The binder covers a largely helical face of its target, a plant non-specific serine/threonine protein kinase. Its two helices lie across a hydrophobic patch bordered by charged side chains and loops. All structures and binding outcomes here are computed predictions, and none comes from an experiment.

Target sequence: MVLSEYMPNGNLGAALHGKQAAKMHVDWLSRYNIALGVAHGLAYLHHDFHPPVIHRDVKSSNILLDSDFEARIADFGLARMMLHKNETVSMVAGSYGYIAPEYGYTLKVDEKSDIYSYGVVLLELLTGKMPLDSSFSESIDIVRWVRRKVNNKASEETLDHDVAGQCKH

Starting binder: EEELTEEERRRRRERYKRQFELLVELLKKLHEDITSGSENISESVTEFLNNLFDMMDDAYYDFSQ

Computed backbone of the complex, before any changes:
Amino acid sequence: MVLSEYMPNGNLGAALHGKQAAKMHVDWLSRYNIALGVAHGLAYLHHDFHPPVIHRDVKSSNILLDSDFEARIADFGLARMMLHKNETVSMVAGSYGYIAPEYGYTLKVDEKSDIYSYGVVLLELLTGKMPLDSSFSESIDIVRWVRRKVNNKASEETLDHDVAGQCKH
Amino acid sequence: EEELTEEERRRRRERYKRQFELLVELLKKLHEDITSGSENISESVTEFLNNLFDMMDDAYYDFSQ
């Protein structure tokens, strides 16, 4: 009998900026370990598979957390093997806020799309904010919002309160 | 339809691996600065974000060409 694994801490999106975020208070060490786990998981898909497997829908709701808050990547519904140069698929790949704007038009299968999406996840981990958070009225998305903070010499304001509190000690 | 050669597949795997290794290095540096209680946290966060954006822009630029 094969038992299904239970992921009792749900997904990263809910833990960081959903209803559960106020109760869970995910600390920096957990966020750091989650970031490492996702990076290693993506590298495994693309290093150890022949041909490489591109996930194409990296986002916080596809990152599941076990009882130790260790991350596992889920939902391979959009994953593709990279078999051909300049491969283009006919449907939208990825999720808004996690893909570069131009990817939505061409849908090319490329390892760099996972790099961009992972970057957005890292910003979620630092800020505790959704990629298209309503507080970003002038900045549109998390990437532009954070860039503006950096450009205005206010980078420390990007840190989630649960992370910033740990920095003072 | 053009099929990737075995050598091209190997080069892409190694490039992708190196990119994620760099991201891990950036994360480790930020982690060290946060956990050490550095008074330079604003600079550490700025350095991390600038490097992250450089990598994300590299992905964005190459895709758009």

## Trial 1: E1Y, F48I, F53L

The binder's Glu1 has no steady partner, while Phe48 rests on target Leu126 and Phe53 on target Val143, Val146 and Arg147. Replacing all three leaves the prediction level, so the starting design remains the running best. Tyr1 reaches target Lys108, but Ile48 only grazes Leu122 and Leu53 keeps just Arg147. New packing by binder Leu49 and Met56 may offset the lost rings.

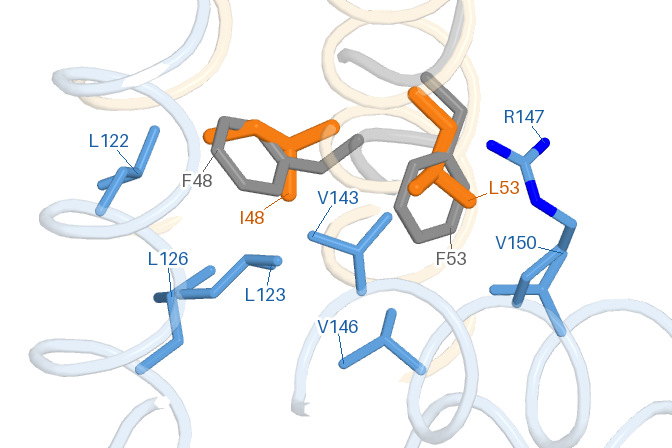
F53L and F48I near target Leu122, Leu126 and Arg147, with old side chains gray, new ones orange and target residues blue. In every panel, a dashed line is a polar contact in that particular model; some don't hold up in repeat predictions, and the text doesn't count them.

## Trial 2: R12A, R13H, D62E

Binder Arg12 makes no lasting contact, Arg13 lies against target Pro52, and Asp62 against target Lys112. The calculation has no real preference. His13 hydrogen-bonds to target Glu111, while Ala12 and Glu62 are unengaged, so gain and loss may cancel.

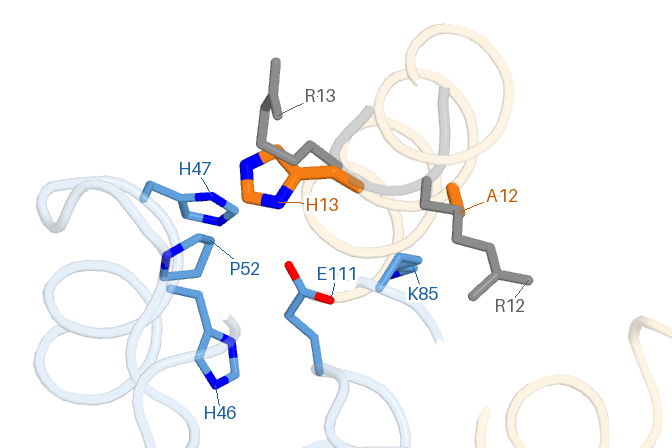
R13H and R12A near target Pro52 and Glu111, with the old binder laid onto the new pose.

## Trial 3: Y16T, H31R, S42N

Binder Tyr16 touches target Glu111 and Ile115. His31 sits against target Trp28 and Tyr32, hydrogen-bonding to the former, and Ser42 bonds to target Glu156. Predicted binding is about unchanged. Thr16 and Arg31 keep the same neighbours, though the Trp28 bond goes, and Asn42 bonds to the target backbone at Ser155 and Glu156. Preserved packing probably explains the tolerance.

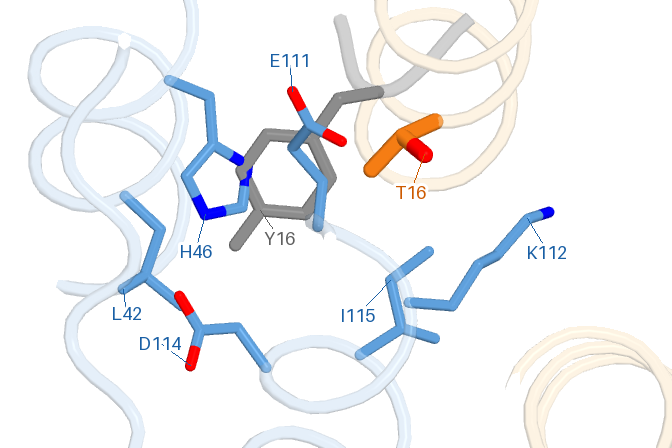
Y16T beside target Glu111 and Ile115.

## Trial 4: R13P, F53I

These substitutions replace binder Arg13, on target Pro52, and Phe53, on target Val143, Val146 and Arg147. The variant ties with the running best in silico. Pro13 meets target His47, and Ile53 retains Val146 and Arg147. Proline usually strains a helix, and the contacts do not explain why no cost appears.

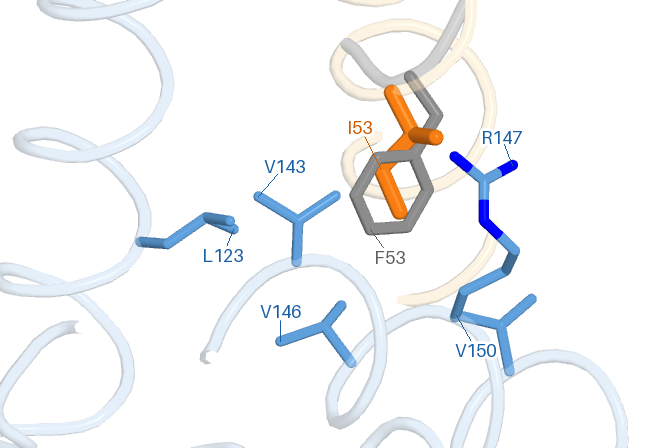
F53I facing target Val143, Val146 and Arg147.

## Trial 5: S64R

Ser64, near the end of the binder's second helix, only brushes target Glu102. With arginine there, the modelled interface holds steady. Arg64 forms a salt bridge with Glu102, but such a peripheral pair may gain little over contact with water.

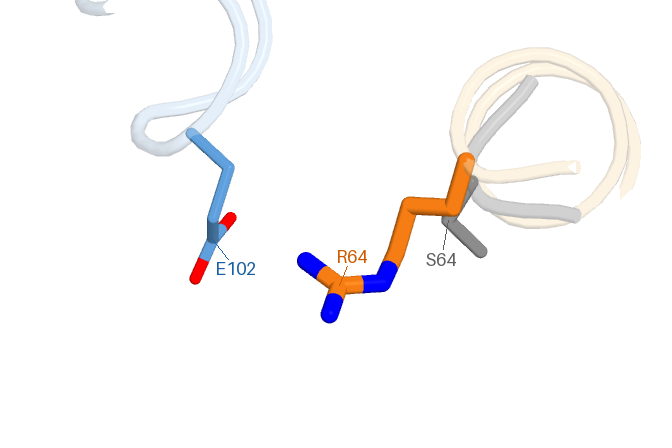
S64R beside target Glu102.

## Trial 6: E2S, F63Y

Binder Glu2 skims target Lys85, and Phe63 leans on target Glu102 and Tyr103. The pair comes out even in the prediction. Ser2 has no steady partner, and Tyr63 shifts to target Thr106 and Ser113, apparently an equivalent resting place.

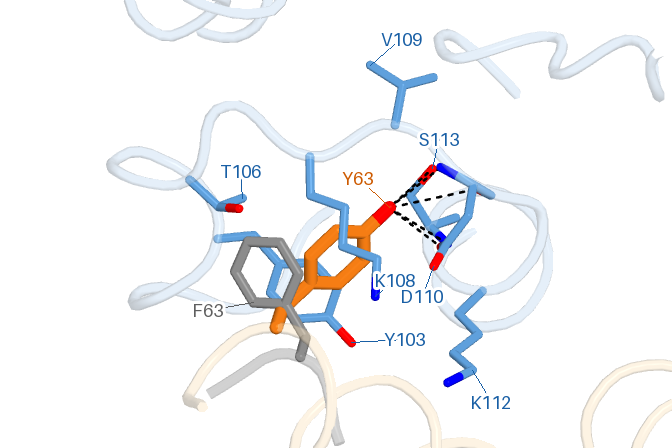
F63Y among target Tyr103, Thr106 and Ser113.

## Trial 7: F63M

Binder Phe63, against target Glu102 and Tyr103, now changes alone. Methionine is neither favored nor disfavored by the calculation. It settles on target Ser113, suggesting that this position does not need a ring.

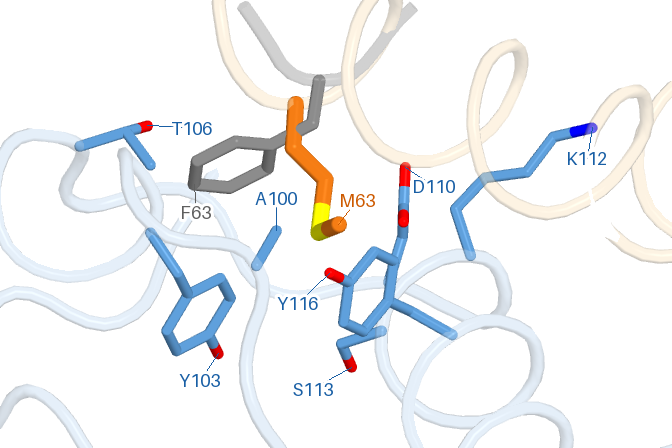
F63M near target Tyr103, Ser113 and Tyr116.

## Trial 8: E2F, S64R

The binder's Glu2 and Ser64 make glancing contact with target Lys85 and Glu102, respectively. The prediction hardly moves. Phe2 finds no stable partner, and Arg64 merely grazes Glu102, so its earlier salt bridge looks unreliable.

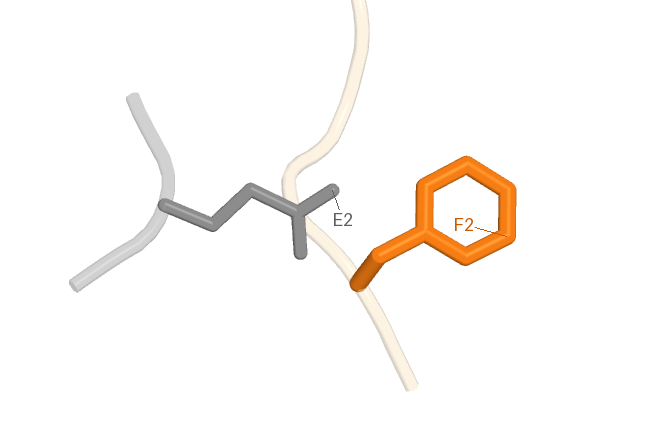
E2F, with the old binder laid onto the new pose and no target residue close enough to draw.

## Trial 9: R9I

Arg9, early in the binder's first helix, just reaches target Leu83. Isoleucine is predicted to strengthen binding, and this design becomes the running best. Ile9 nestles against target Pro52. Binder Arg13 now hydrogen-bonds to the target backbone at His46 and Phe49, and binder Glu2 pairs backbone to backbone with target Lys85. A compact hydrophobic side chain probably suits the proline ring better than a long charged one, and may help its neighbours settle.

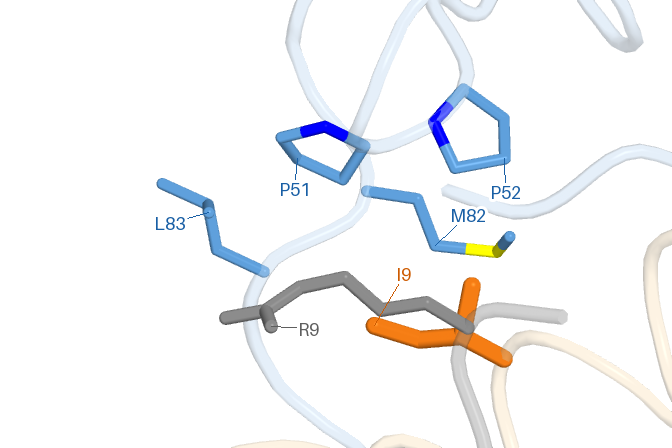
R9I beside target Pro52 and Leu83.

## Trial 10: F20M, V45Y, F63M

Binder Phe20 sits among target Ala39, Leu42, Ile115 and Tyr118. Val45 touches target Ser155 and Leu159, and Phe63 now lies on target Lys108. The modelled interface improves, and all three substitutions are carried forward.

Met20 keeps Ala39 and Tyr118. Tyr45 retains valine's partners, extends to target Leu126 and Glu156, and hydrogen-bonds to Thr158. Met63 moves onto target Tyr103, Lys112 and Ser113, while the binder's N-terminal loop loses contacts. Tyrosine's reach and polar tip are a plausible fit for its mixed surroundings, but no substitution can be credited alone.

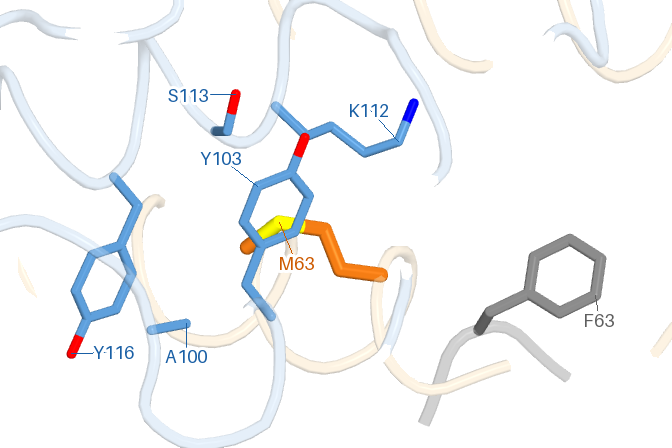
F63M near target Tyr103, Lys112 and Ser113, with the old binder laid onto the new pose.

## Trial 11: S64R

In this running best, binder Ser64 has no steady contact. Arginine again makes no appreciable difference in silico. It stays unengaged too, which suggests the position contributes little.

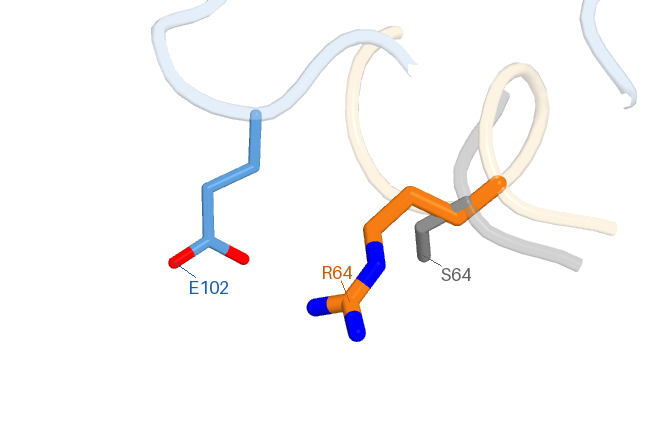
S64R with target Glu102.

## Trial 12: E1S, Y60E

Binder Glu1 is free, whereas Tyr60 lies on target Pro101 and Glu102 and hydrogen-bonds to the latter. The variant comes out ahead in the prediction, and both substitutions join the running best. Ser1 hydrogen-bonds to target Lys108. Glu60 fits against target Ala100 and Tyr116, despite the like charge of Glu102 nearby. An anchored terminus or less bulk at position 60 could be responsible, and the trial cannot separate them.

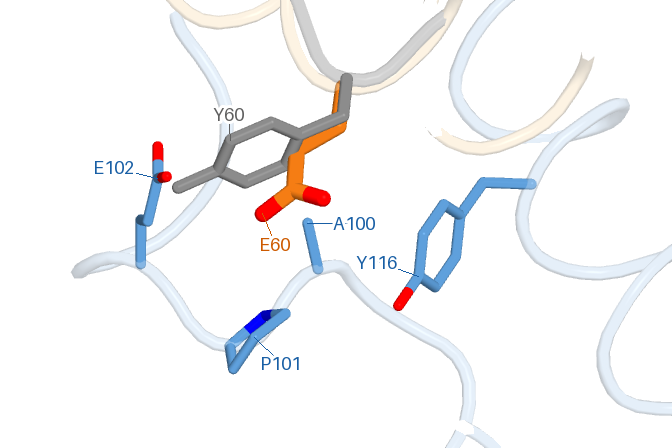
Y60E among target Ala100, Pro101, Glu102 and Tyr116.

## Trial 13: E3R, F48Y, D62T

Binder Glu3 hydrogen-bonds to target Asn86, Phe48 contacts target Leu126, and Asp62 touches target Lys112. Together the substitutions are predicted to weaken binding, and they are dropped. Arg3 loses Asn86, while Tyr48 and Thr62 keep their partners. The lost loop anchor is one possible cause, as are a hydroxyl beside leucine and the removal of an acid near lysine.

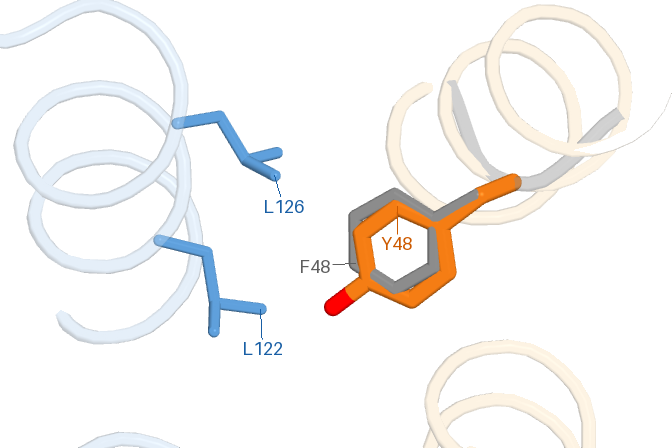
F48Y next to target Leu122 and Leu126.

## Trial 14: L52N

Binder Leu52 lies in the hydrophobic patch, against target Leu122 and Leu123. Asparagine performs about equally in the calculation. It hydrogen-bonds to the backbone of target Gly119, while binder Leu23 and Phe48 take up contact with Leu122, which may compensate for the missing leucine.

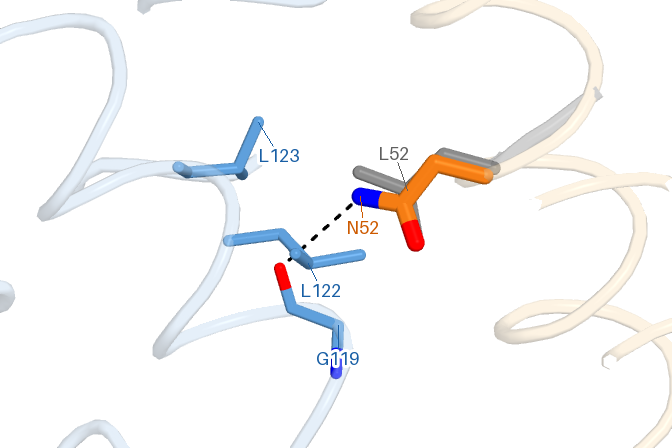
L52N by target Gly119, Leu122 and Leu123.

## Trial 15: G37F, F53I

Gly37, in the loop between the binder's helices, scarcely reaches target Cys167, and Phe53 covers target Val143, Val146 and Arg147. The computed result is a draw. Phe37 rests on Cys167, but Ile53 holds only Arg147, so packing gained at one site may balance that lost at the other.

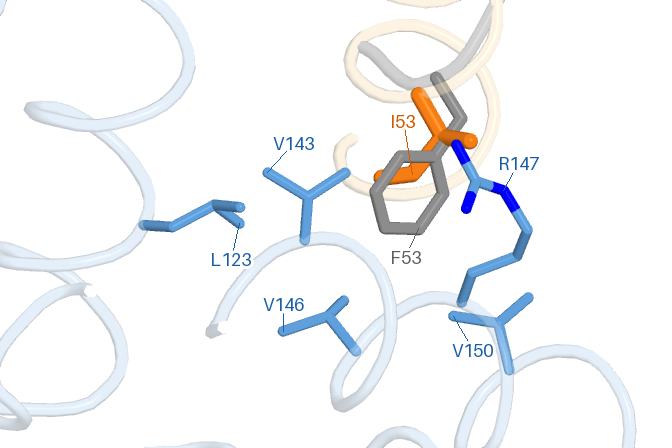
F53I opposite target Val143, Val146 and Arg147.

## Trial 16: E3P, M20R, T35M

Binder Glu3 bonds to target Asn86, Met20 touches target Ala39 and Tyr118, and Thr35 brushes target Trp28 and Cys167. This combination underperforms in silico and is not kept. Pro3 moves to target His84, and Met35 leans on Trp28. Arg20 runs past target Ala39, Leu42 and Ala43 to hydrogen-bond with His46 and His47. Placing a charge in that largely nonpolar site may cost more than the bonds repay, though losing Glu3 could also matter.

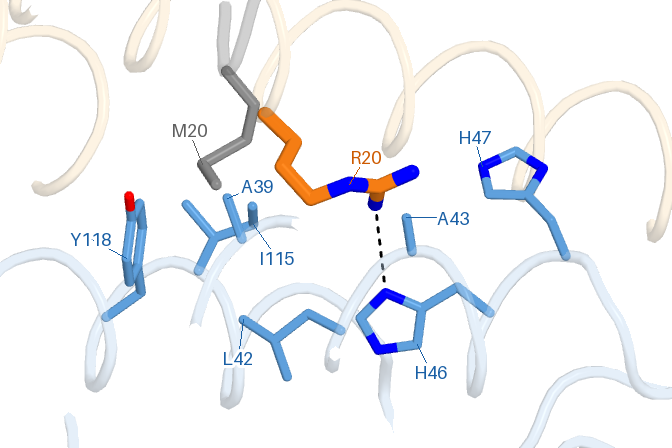
M20R among target Ala39, Leu42, His46 and His47.

## Trial 17: E6D, E60A

Binder Glu6 forms a salt bridge with target Lys85, and Glu60 lies on target Ala100 and Tyr116, close to Glu102. Predicted binding stays much the same. Asp6 preserves the bridge, and Ala60 still touches Tyr116, so an acid at position 60 seems dispensable.

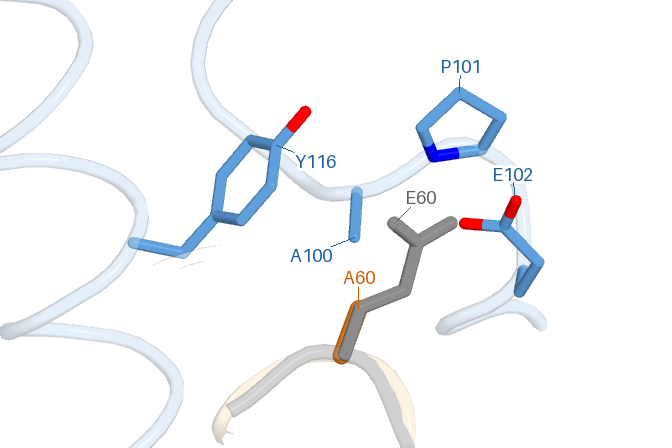
E60A near target Ala100, Glu102 and Tyr116.

## Trial 18: Y16E

Binder Tyr16 now rests against target Lys112 and Ile115. The calculation is indifferent to glutamate here. Glu16 keeps both partners and hydrogen-bonds to target His46, a gain perhaps offset by repulsion from target Glu111.

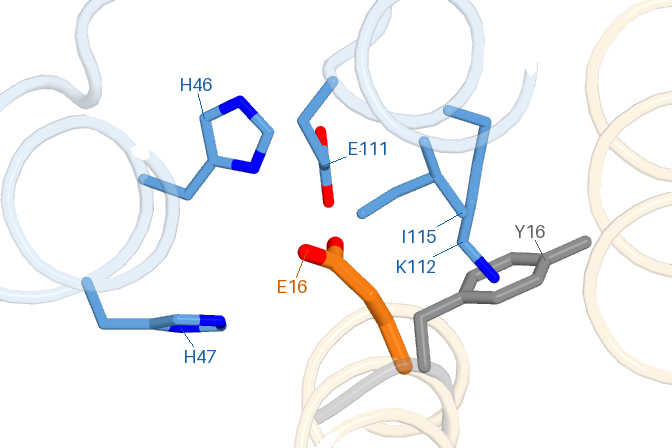
Y16E amid target His46, Glu111, Lys112 and Ile115.

## Trial 19: L4F, M20Y

Binder Leu4 makes a backbone hydrogen bond to target Asn86, and Met20 contacts target Ala39 and Tyr118. The modelled interface deteriorates, so the running best stands. Phe4 spreads along the target loop from Met82 to Lys85. Tyr20 touches target Ala39, Leu42 and Ala43 and bonds to His46, but leaves Tyr118, while binder Arg13 loses its bond to the His46 backbone. Either a polar tip at position 20 or the rearranged terminus could be the cause.

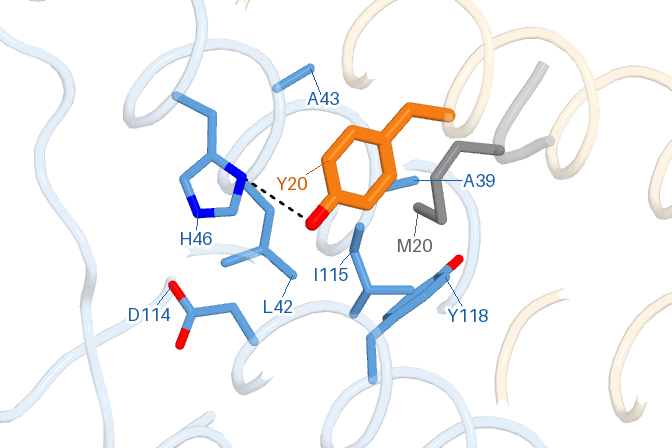
M20Y among target Ala39, Leu42, His46 and Tyr118.

## What this target wants

The overall best is the design from trial 12, which carries E1S, R9I, F20M, V45Y, Y60E and F63M and comes out far ahead of the start in the prediction.

Final binder: SEELTEEEIRRRRERYKRQMELLVELLKKLHEDITSGSENISESYTEFLNNLFDMMDDAEYDMSQ

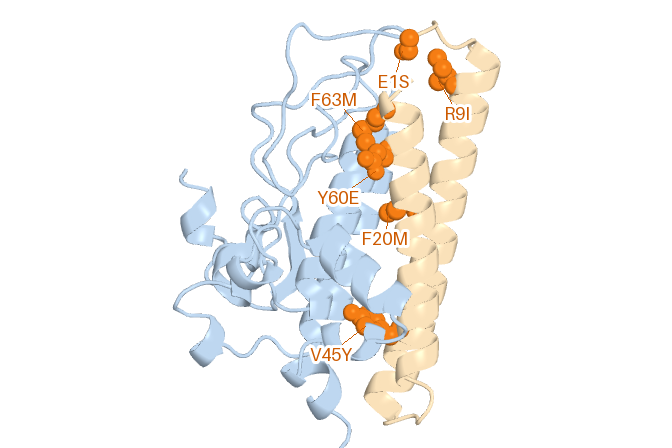
The final complex, with the target pale blue, the binder pale orange and the side chains that differ from the start as orange spheres.

The predictions favor a mostly hydrophobic centre with polar anchors around it. The clearest preference is for compact, nonpolar isoleucine at binder position 9, the only gain isolated by a single substitution. It first meets target Pro52 and ends up against Lys85. Methionine at 20, facing target Ala39 and Tyr118, and tyrosine at 45, reaching target Leu126 and Thr158, are favored as part of a group with Met63. Serine at 1 and a side chain smaller than tyrosine at 60 are likewise supported only together.

Binder Phe48, Leu49, Leu52, Phe53 and Met56 supply the central packing, although 48, 52 and 53 accept some smaller replacements. Around them, binder His31 holds target Trp28, and binder Glu6, Arg13 and Asp57 pair with target Lys85, Glu111 and Arg147, respectively.

The calculations argue for avoiding arginine or tyrosine at binder position 20 and for keeping Glu3 on target Asn86, with the caveat that each warning comes from combined substitutions. Arginine at 64 and bulk at 2 bring no predicted benefit, and an added hydrogen bond or salt bridge does not by itself make a better modelled interface.